Engineer: The target is a carboxypeptidase-like regulatory domain-containing protein from Bacteroidales, possibly just one domain of it: MLFEINMKLSSCPWKLWYACSCISAIVCLSCSKDNDYEIYAELRGTVTDYNSGLPLGNTSIVLSPSNHTVLTESDGTFIFKNLDAQQYTLTVQKSGYYPNRKTVTAVSGESTEVNIPLTQIEP

The starting binder is a nanobody: QVQLQESGGGLVQAGGSLRLSCAASGRTFSLLSMGWFRQAPGKEREFVTAIDLIFGDTNYADSVKGRFTISRDNAKNTAYLQMNSLKPEDTAVYYCAGGRNINLSSAEDYDYWGQGTQVTVSS

Co-folded model of the target and the binder:
């Protein structure tokens, strides 16, 4: 009575089937899990002062629609890990600067670089 | 350094409409958001709505969603509050507020305030 296992094992891409001969649906769940797991995306980059080119630390970045939020490091860098592959809008804000917004597509299994300049508010 | 002046308040019957205006003057280049708060007698000042002046994003208190609409005219440095389907519980002094950041929802985040305009909704 291995009809379900046989069917699932024929769709497994690997000889792992021999190692997964632990009986029953657990083997099929492992193959299904491998085929069905999300390959997460990353977004990373830097925030800089537009005029000087210097990095901007402690700068807020909010993703839409997920609402993930990070602050840039002192070297102006940021990273968003474990994202679903989709289009995101980054809203970047630092006191004394005009906010900026950039739309990017996060791609499964990739780390997409995005760099965002901010312009100081004139006194 | 930024002055805010409300207008358009008054007495209206329940179910009626009013449009409030808030004109900003002075050093308006630093003004990144405008919003409305209201205060009924014996109650704390509560958030009504806000709009960011960079991207045009709006936010509304649940109690006014679908009835109130905020808009802006950047050329005139003016925000408008269209209030429809007014109820007696909308009776309050309405205050215009201005902020130097976006995504502001708490009164403490706003830097500039108008003097207020009375809205009275009769039953």
């Amino acid at each position: 009575m291995l009809f379900e296992i046989n069917m699932k094992l024929s769709s497994c891409p690997w000889k792992l089937w021999y190692a997964c001969s632990c009986i029953s649906a657990i083997v099929c769940l492992s193959c299904s899990k491998d085929n069905d797991y999300e390959i997460y995306a990353e977004l990373r980059g830097t925030v800089t002062d537009y005029n000087s080119g210097l990095p901007l630390g402690n700068t807020s970045i909010v993703l839409s629609p997920s609402n993930h939020t990070v602050l840039t490091e002192s070297d102006g860098t940021f990273i968003f890990k474990n994202l679903d592959a989709q289009q995101y809008t980054l809203t970047v804000q630092k006191s004394g600067y005009y906010p900026n917004r950039k739309t990017v597509t996060a791609v499964s299994g990739e780390s997409t670089e995005v760099n965002i300049p901010l312009t100081q508010i004139e006194p | 350094q930024v002055q805010l002046q409300e207008s358009g308040g008054g007495l209206v019957q329940a179910g009626g409409s009013l449009r409030l205006s808030c004109a900003a003057s002075g050093r308006t280049f630093s003004l990144l958001s405008m919003g409305w708060f209201r205060q009924a007698p014996g109650k704390e000042r509560e958030f009504v709505t806000a709009i960011d002046l960079i991207f045009g994003d709006t936010n509304y208190a649940d109690s006014v969603k679908g009835r109130f609409t905020i808009s802006r005219d950047n050329a005139k440095n003016t925000a408008y509050l269209q209030m429809n389907s007014l109820k007696p519980e909308d009776t309050a002094v309405y205050y215009c507020a201005g902020g130097r950041n976006i995504n502001l929802s708490s009164a403490e985040d706003y830097d500039y305030w108008g003097q207020g305009t009375q809205v009275t909704v009769s039953s």

Where does it sit?

Analyst: On strands and loops around target Pro99, which binder Ile54, Phe55 and Ile102 all touch. Binder Asp57 pairs with target Arg101, and CDR1 lies against the target's tail, Ile121 to Pro123. Numbering is sequential along each chain, not an antibody scheme. All structures and outcomes here are predictions, with no measurements behind them.

Engineer: How is binding affected by F29R with N103F?

Analyst: Positively, in the prediction, so this variant becomes the working design. In CDR1, Phe29 rests against the target's tail, whereas Arg29 only grazes target Tyr98, Ile121 and Glu122. In CDR3, Asn103 has no stable partner, while Phe103 lies against target Gln93. The added ring may outweigh the lost packing, but neither edit is tested alone.

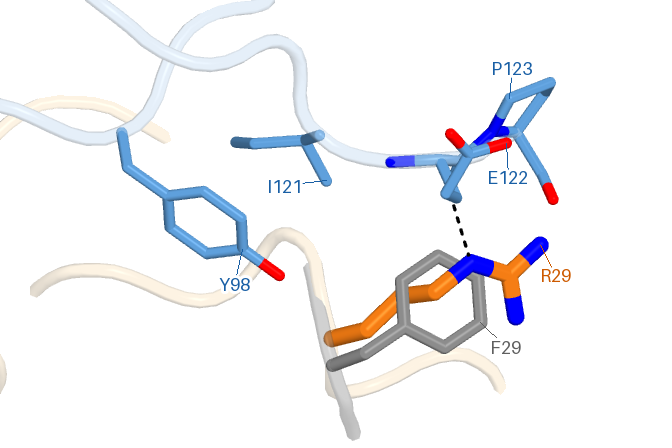
F29R beside target Tyr98 and Ile121 to Pro123, with the old side chain gray, the new one orange and target residues blue. The close-ups each come from a single predicted structure, whose polar contacts are dashed; the discussion ignores those that don't recur across predictions.

Engineer: True or false: L32F with I102T makes a weaker binder.

Analyst: True, it is predicted to be far weaker, and the pair is dropped. Leu32 in CDR1 touches target Pro99 and Ile121. Ile102 in CDR3 meets target Pro99 and Gln93, with a backbone hydrogen bond to the latter. The variant has no reliable placement, so crowding by phenylalanine and lost hydrophobic surface with threonine are only possibilities.

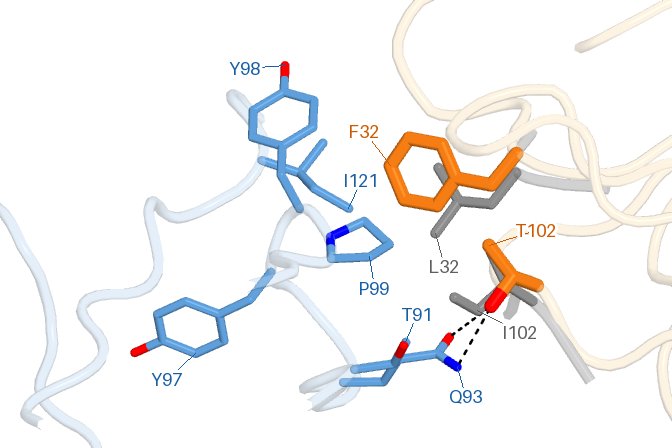
L32F and I102T with target Gln93, Tyr98, Pro99 and Ile121.

Engineer: True or false: relative to the working design, D57E would favor binding.

Analyst: False; it is expected to disfavor binding, so Asp57 stays. Either acid at this CDR2 position forms a salt bridge with target Arg101, so the contacts don't explain the loss. Glutamate's longer, more flexible side chain may be costlier to hold in place.

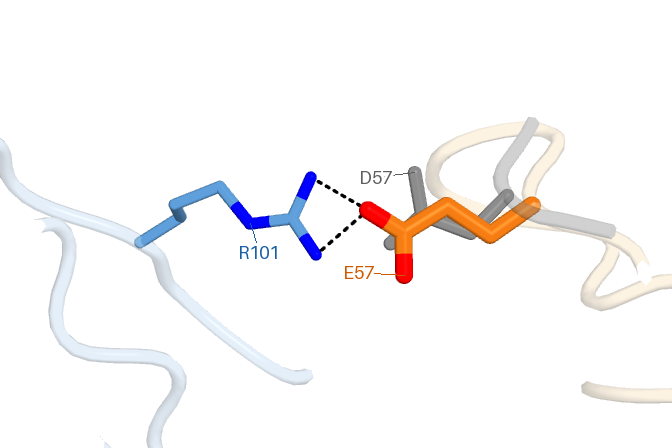
D57E with target Arg101.

Engineer: Describe the change in predicted affinity from D57A with F103L.

Analyst: Predicted affinity falls sharply, and neither edit is kept. Alanine cannot form the salt bridge to target Arg101, and leucine replaces the ring beside target Gln93. Either could matter, and the complex is too uncertain to show new contacts.

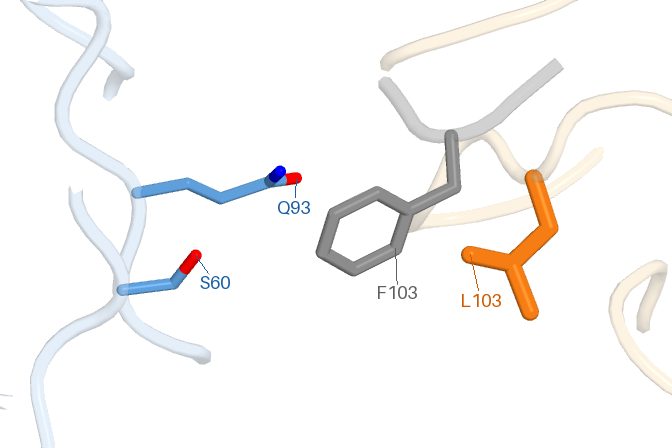
F103L, laid onto the earlier design's pose, near target Ser60 and Gln93.

Engineer: How is binding affected by L32V with I102V?

Analyst: Very negatively, by prediction, so both are discarded. The variant finds no dependable position on the target. Valine is still hydrophobic but smaller than either original residue, which suggests that reach toward target Pro99 and its neighbors matters at one or both positions.

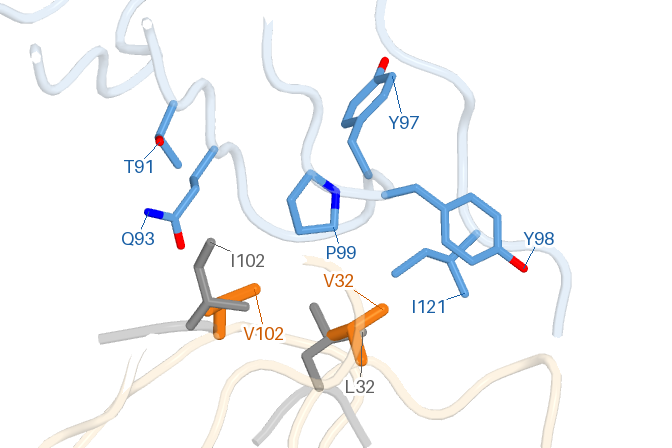
L32V and I102V with target Gln93, Tyr98, Pro99 and Ile121.

Engineer: True or false: I54T weakens the binder.

Analyst: True, modelled binding is much weaker, and Ile54 remains. This CDR2 residue sits against target Pro99, and with threonine the binder cannot be placed with confidence. A smaller side chain bearing a hydroxyl is probably a poor match for proline's nonpolar ring.

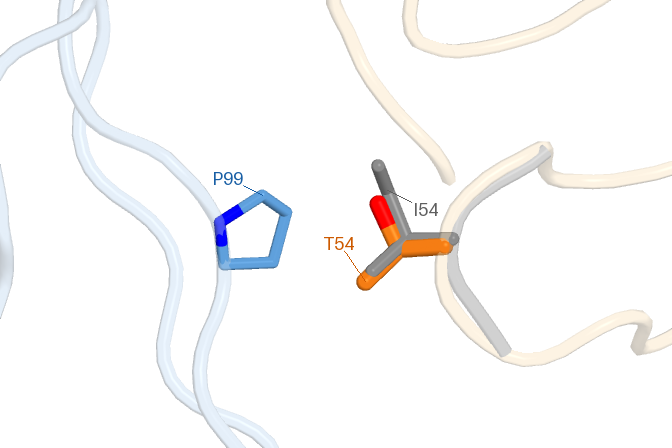
I54T with target Pro99.

Engineer: True or false: relative to the working design, N101K would favor binding.

Analyst: True, as computed, and it is carried forward. Binder position 101, in CDR3, only brushes target Gln93 as either asparagine or lysine. Meanwhile binder Phe103 leaves Gln93 and lies against target Val62 and Thr91. That shift may help, but lysine's own contacts don't explain the gain.

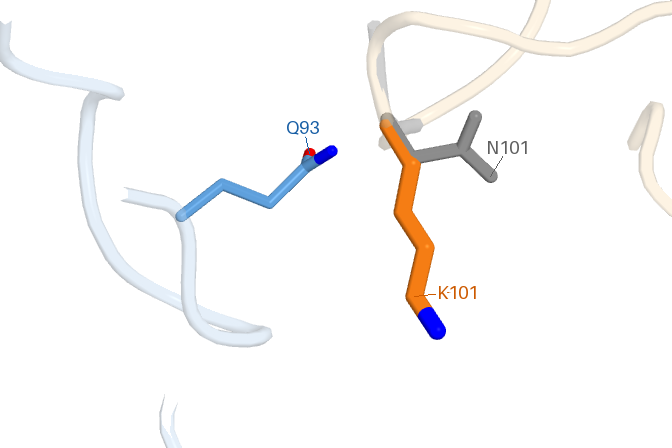
N101K with target Gln93.

Engineer: Describe the change in predicted affinity from R27Y with F55T.

Analyst: Predicted affinity drops steeply, and the working design stands. Arg27 in CDR1 hardly reaches target Pro123, while Phe55 in CDR2 spreads across target Pro99, Asn100 and Arg101. Losing that broad ring seems the likelier cause, though the edits come together and the variant's placement is unresolved.

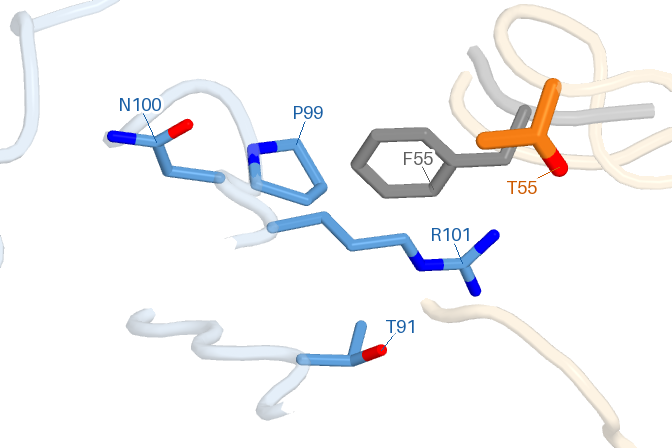
F55T, laid onto the earlier design's pose, with target Thr91, Pro99, Asn100 and Arg101.

Engineer: How is binding affected by I102L with F103L?

Analyst: Negatively, by a wide predicted margin, so neither is adopted. Binder Leu102 keeps the backbone hydrogen bond to target Gln93 and the contact with Pro99, and also leans on Gln93. But Leu103 loses the ring's contacts with target Val62 and Thr91, and binder Leu32 comes away from target Ile121. Even conservative edits can apparently unsettle packing elsewhere.

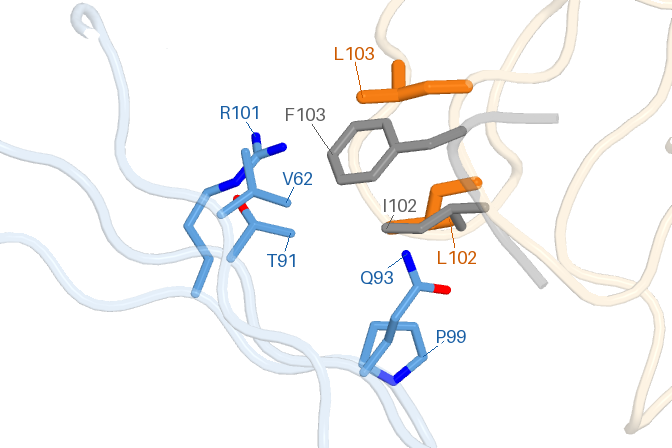
I102L and F103L with target Val62, Thr91, Gln93 and Pro99.

Engineer: True or false: S105T makes a weaker binder.

Analyst: False; predicted binding barely shifts, and Ser105 is retained. Neither side chain at this CDR3 position has a lasting target contact, so the extra methyl group probably has little to act on.

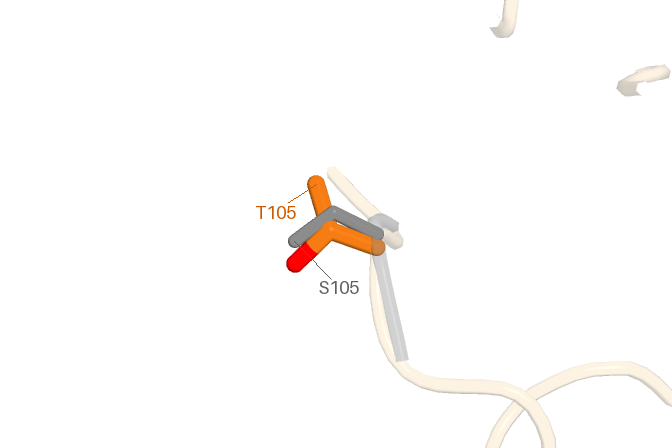
S105T, with no target residue close enough to draw.

Engineer: True or false: relative to the working design, F55R would favor binding.

Analyst: False; it is predicted to disfavor binding heavily, so Phe55 stays. Its ring covers target Pro99, Asn100 and Arg101, whereas the variant has no trustworthy bound arrangement. Arginine removes the aromatic face and would put positive charge near target Arg101, and both plausibly hurt.

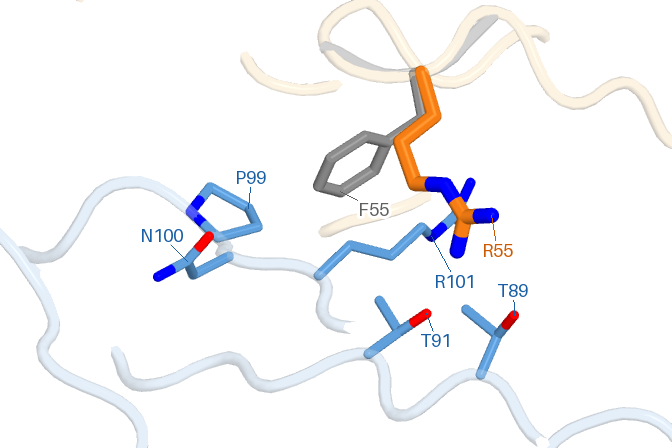
F55R, laid onto the earlier design's pose, with target Pro99, Asn100 and Arg101.

Engineer: Describe the change in predicted affinity from L53T with Y110F.

Analyst: Predicted affinity rises, and both join the working design. Neither position 53 in CDR2 nor 110 in CDR3 holds a target contact, before or after. Elsewhere, binder Arg27 gains a hydrogen bond to the backbone of target Glu122 and packs against Pro123, while binder Arg29 settles onto target Ile121. The effect may be indirect, through loop shape, and can't be assigned to either edit.

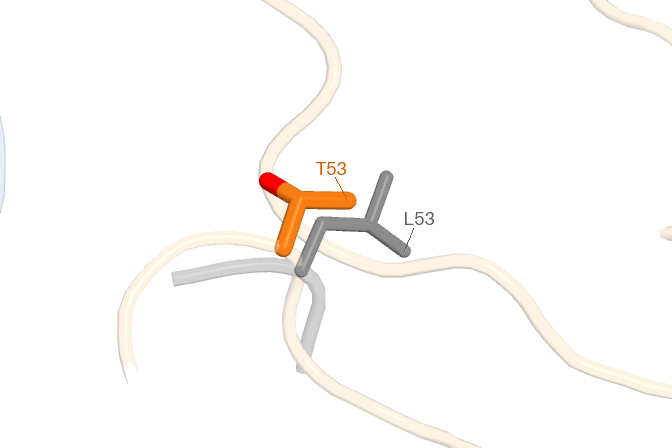
L53T, with no target residue near enough to show.

Engineer: How is binding affected by R27Y with L32V?

Analyst: Negatively, with a large computed loss, and both are set aside. Binder Tyr27 preserves the hydrogen bond to target Glu122's backbone and lies against Glu122 and Pro123. Binder Val32 keeps target Pro99 but loses Ile121. Valine may be too short to span them, although losing arginine's charge near the acidic tail could also count.

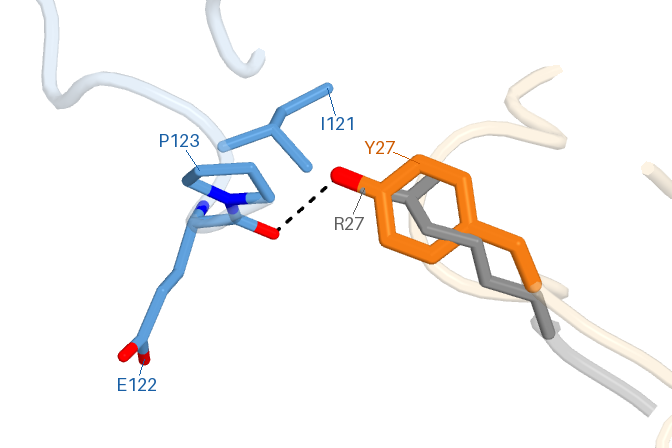
R27Y with target Ile121, Glu122 and Pro123.

Engineer: True or false: I54F with K101L weakens the binder.

Analyst: True, it is predicted to be far weaker, so neither carries over. Binder Phe54 reaches target Tyr98 as well as Pro99, and binder Leu101 packs against target Gln93 and Ser95. However, binder Arg27 loses its hold on the target's tail, and binder Leu32 leaves Pro99. The new packing seems to come at CDR1's expense.

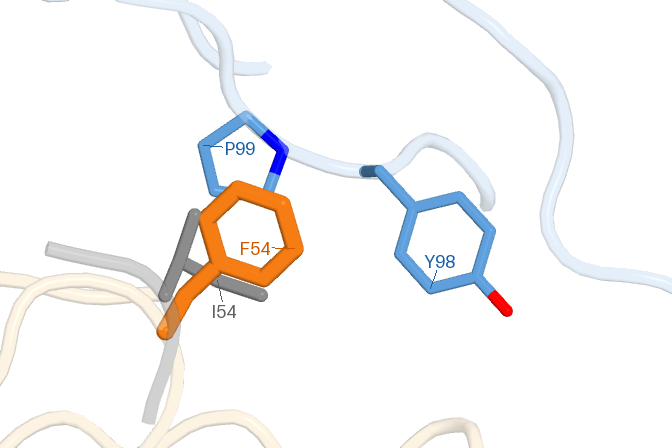
I54F with target Tyr98 and Pro99.

Engineer: True or false: relative to the working design, D57E with K101Q would favor binding.

Analyst: False; the pair is expected to disfavor binding and is not kept. Binder Glu57 still pairs with target Arg101, and binder Gln101 skims target Gln93 as lysine does, but binder Arg27 loses its hydrogen bond to target Glu122. D57E is unfavorable alone, so K101Q's share is unclear.

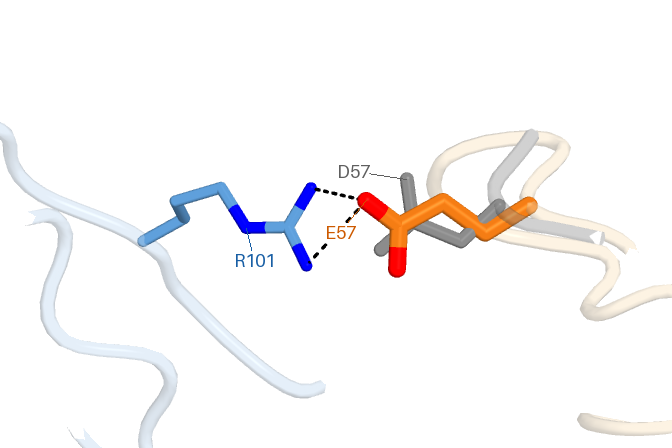
D57E beside target Arg101.

Engineer: Which design comes out best overall?

Analyst: The one carrying F29R, L53T, N101K, N103F and Y110F. It is predicted to bind far better than the start, with a confidently modelled interface: QVQLQESGGGLVQAGGSLRLSCAASGRTRSLLSMGWFRQAPGKEREFVTAIDTIFGDTNYADSVKGRFTISRDNAKNTAYLQMNSLKPEDTAVYYCAGGRKIFLSSAEDFDYWGQGTQVTVSS

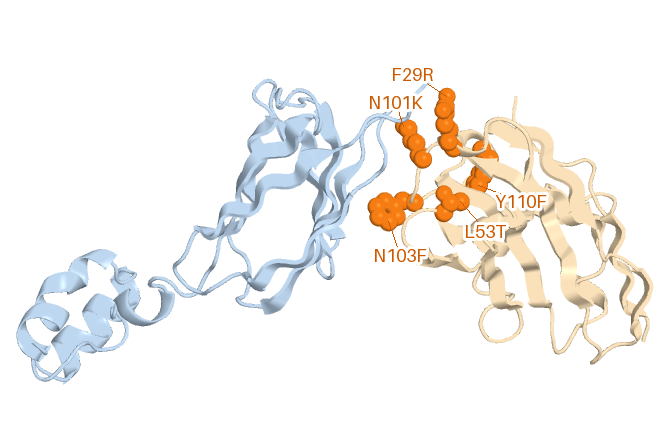
The whole final complex, target pale blue and binder pale orange, with side chains that differ from the start as orange spheres.

Engineer: What does this target want from a binder?

Analyst: The predictions favor closely fitted hydrophobic side chains around target Pro99: binder Leu32, Ile54, Phe55 and Ile102, the last also making a backbone hydrogen bond to target Gln93. Beside them, they favor aspartate at binder position 57 for target Arg101, and phenylalanine at 103 against target Val62 and Thr91. At the target's tail, the best design uses Arg27 and Arg29 for packing and for hydrogen bonds to the target backbone. Binder Lys101, and Thr53 together with Phe110, are favored too, perhaps indirectly.

Single edits argue against threonine at binder position 54, arginine at 55 and the longer acid at 57. Paired edits warn, less specifically, against resizing Leu32, enlarging Ile54, reshaping Ile102 or removing the ring at 103. On this surface, the predictions favor side chains that fit without disturbing the other loops' contacts.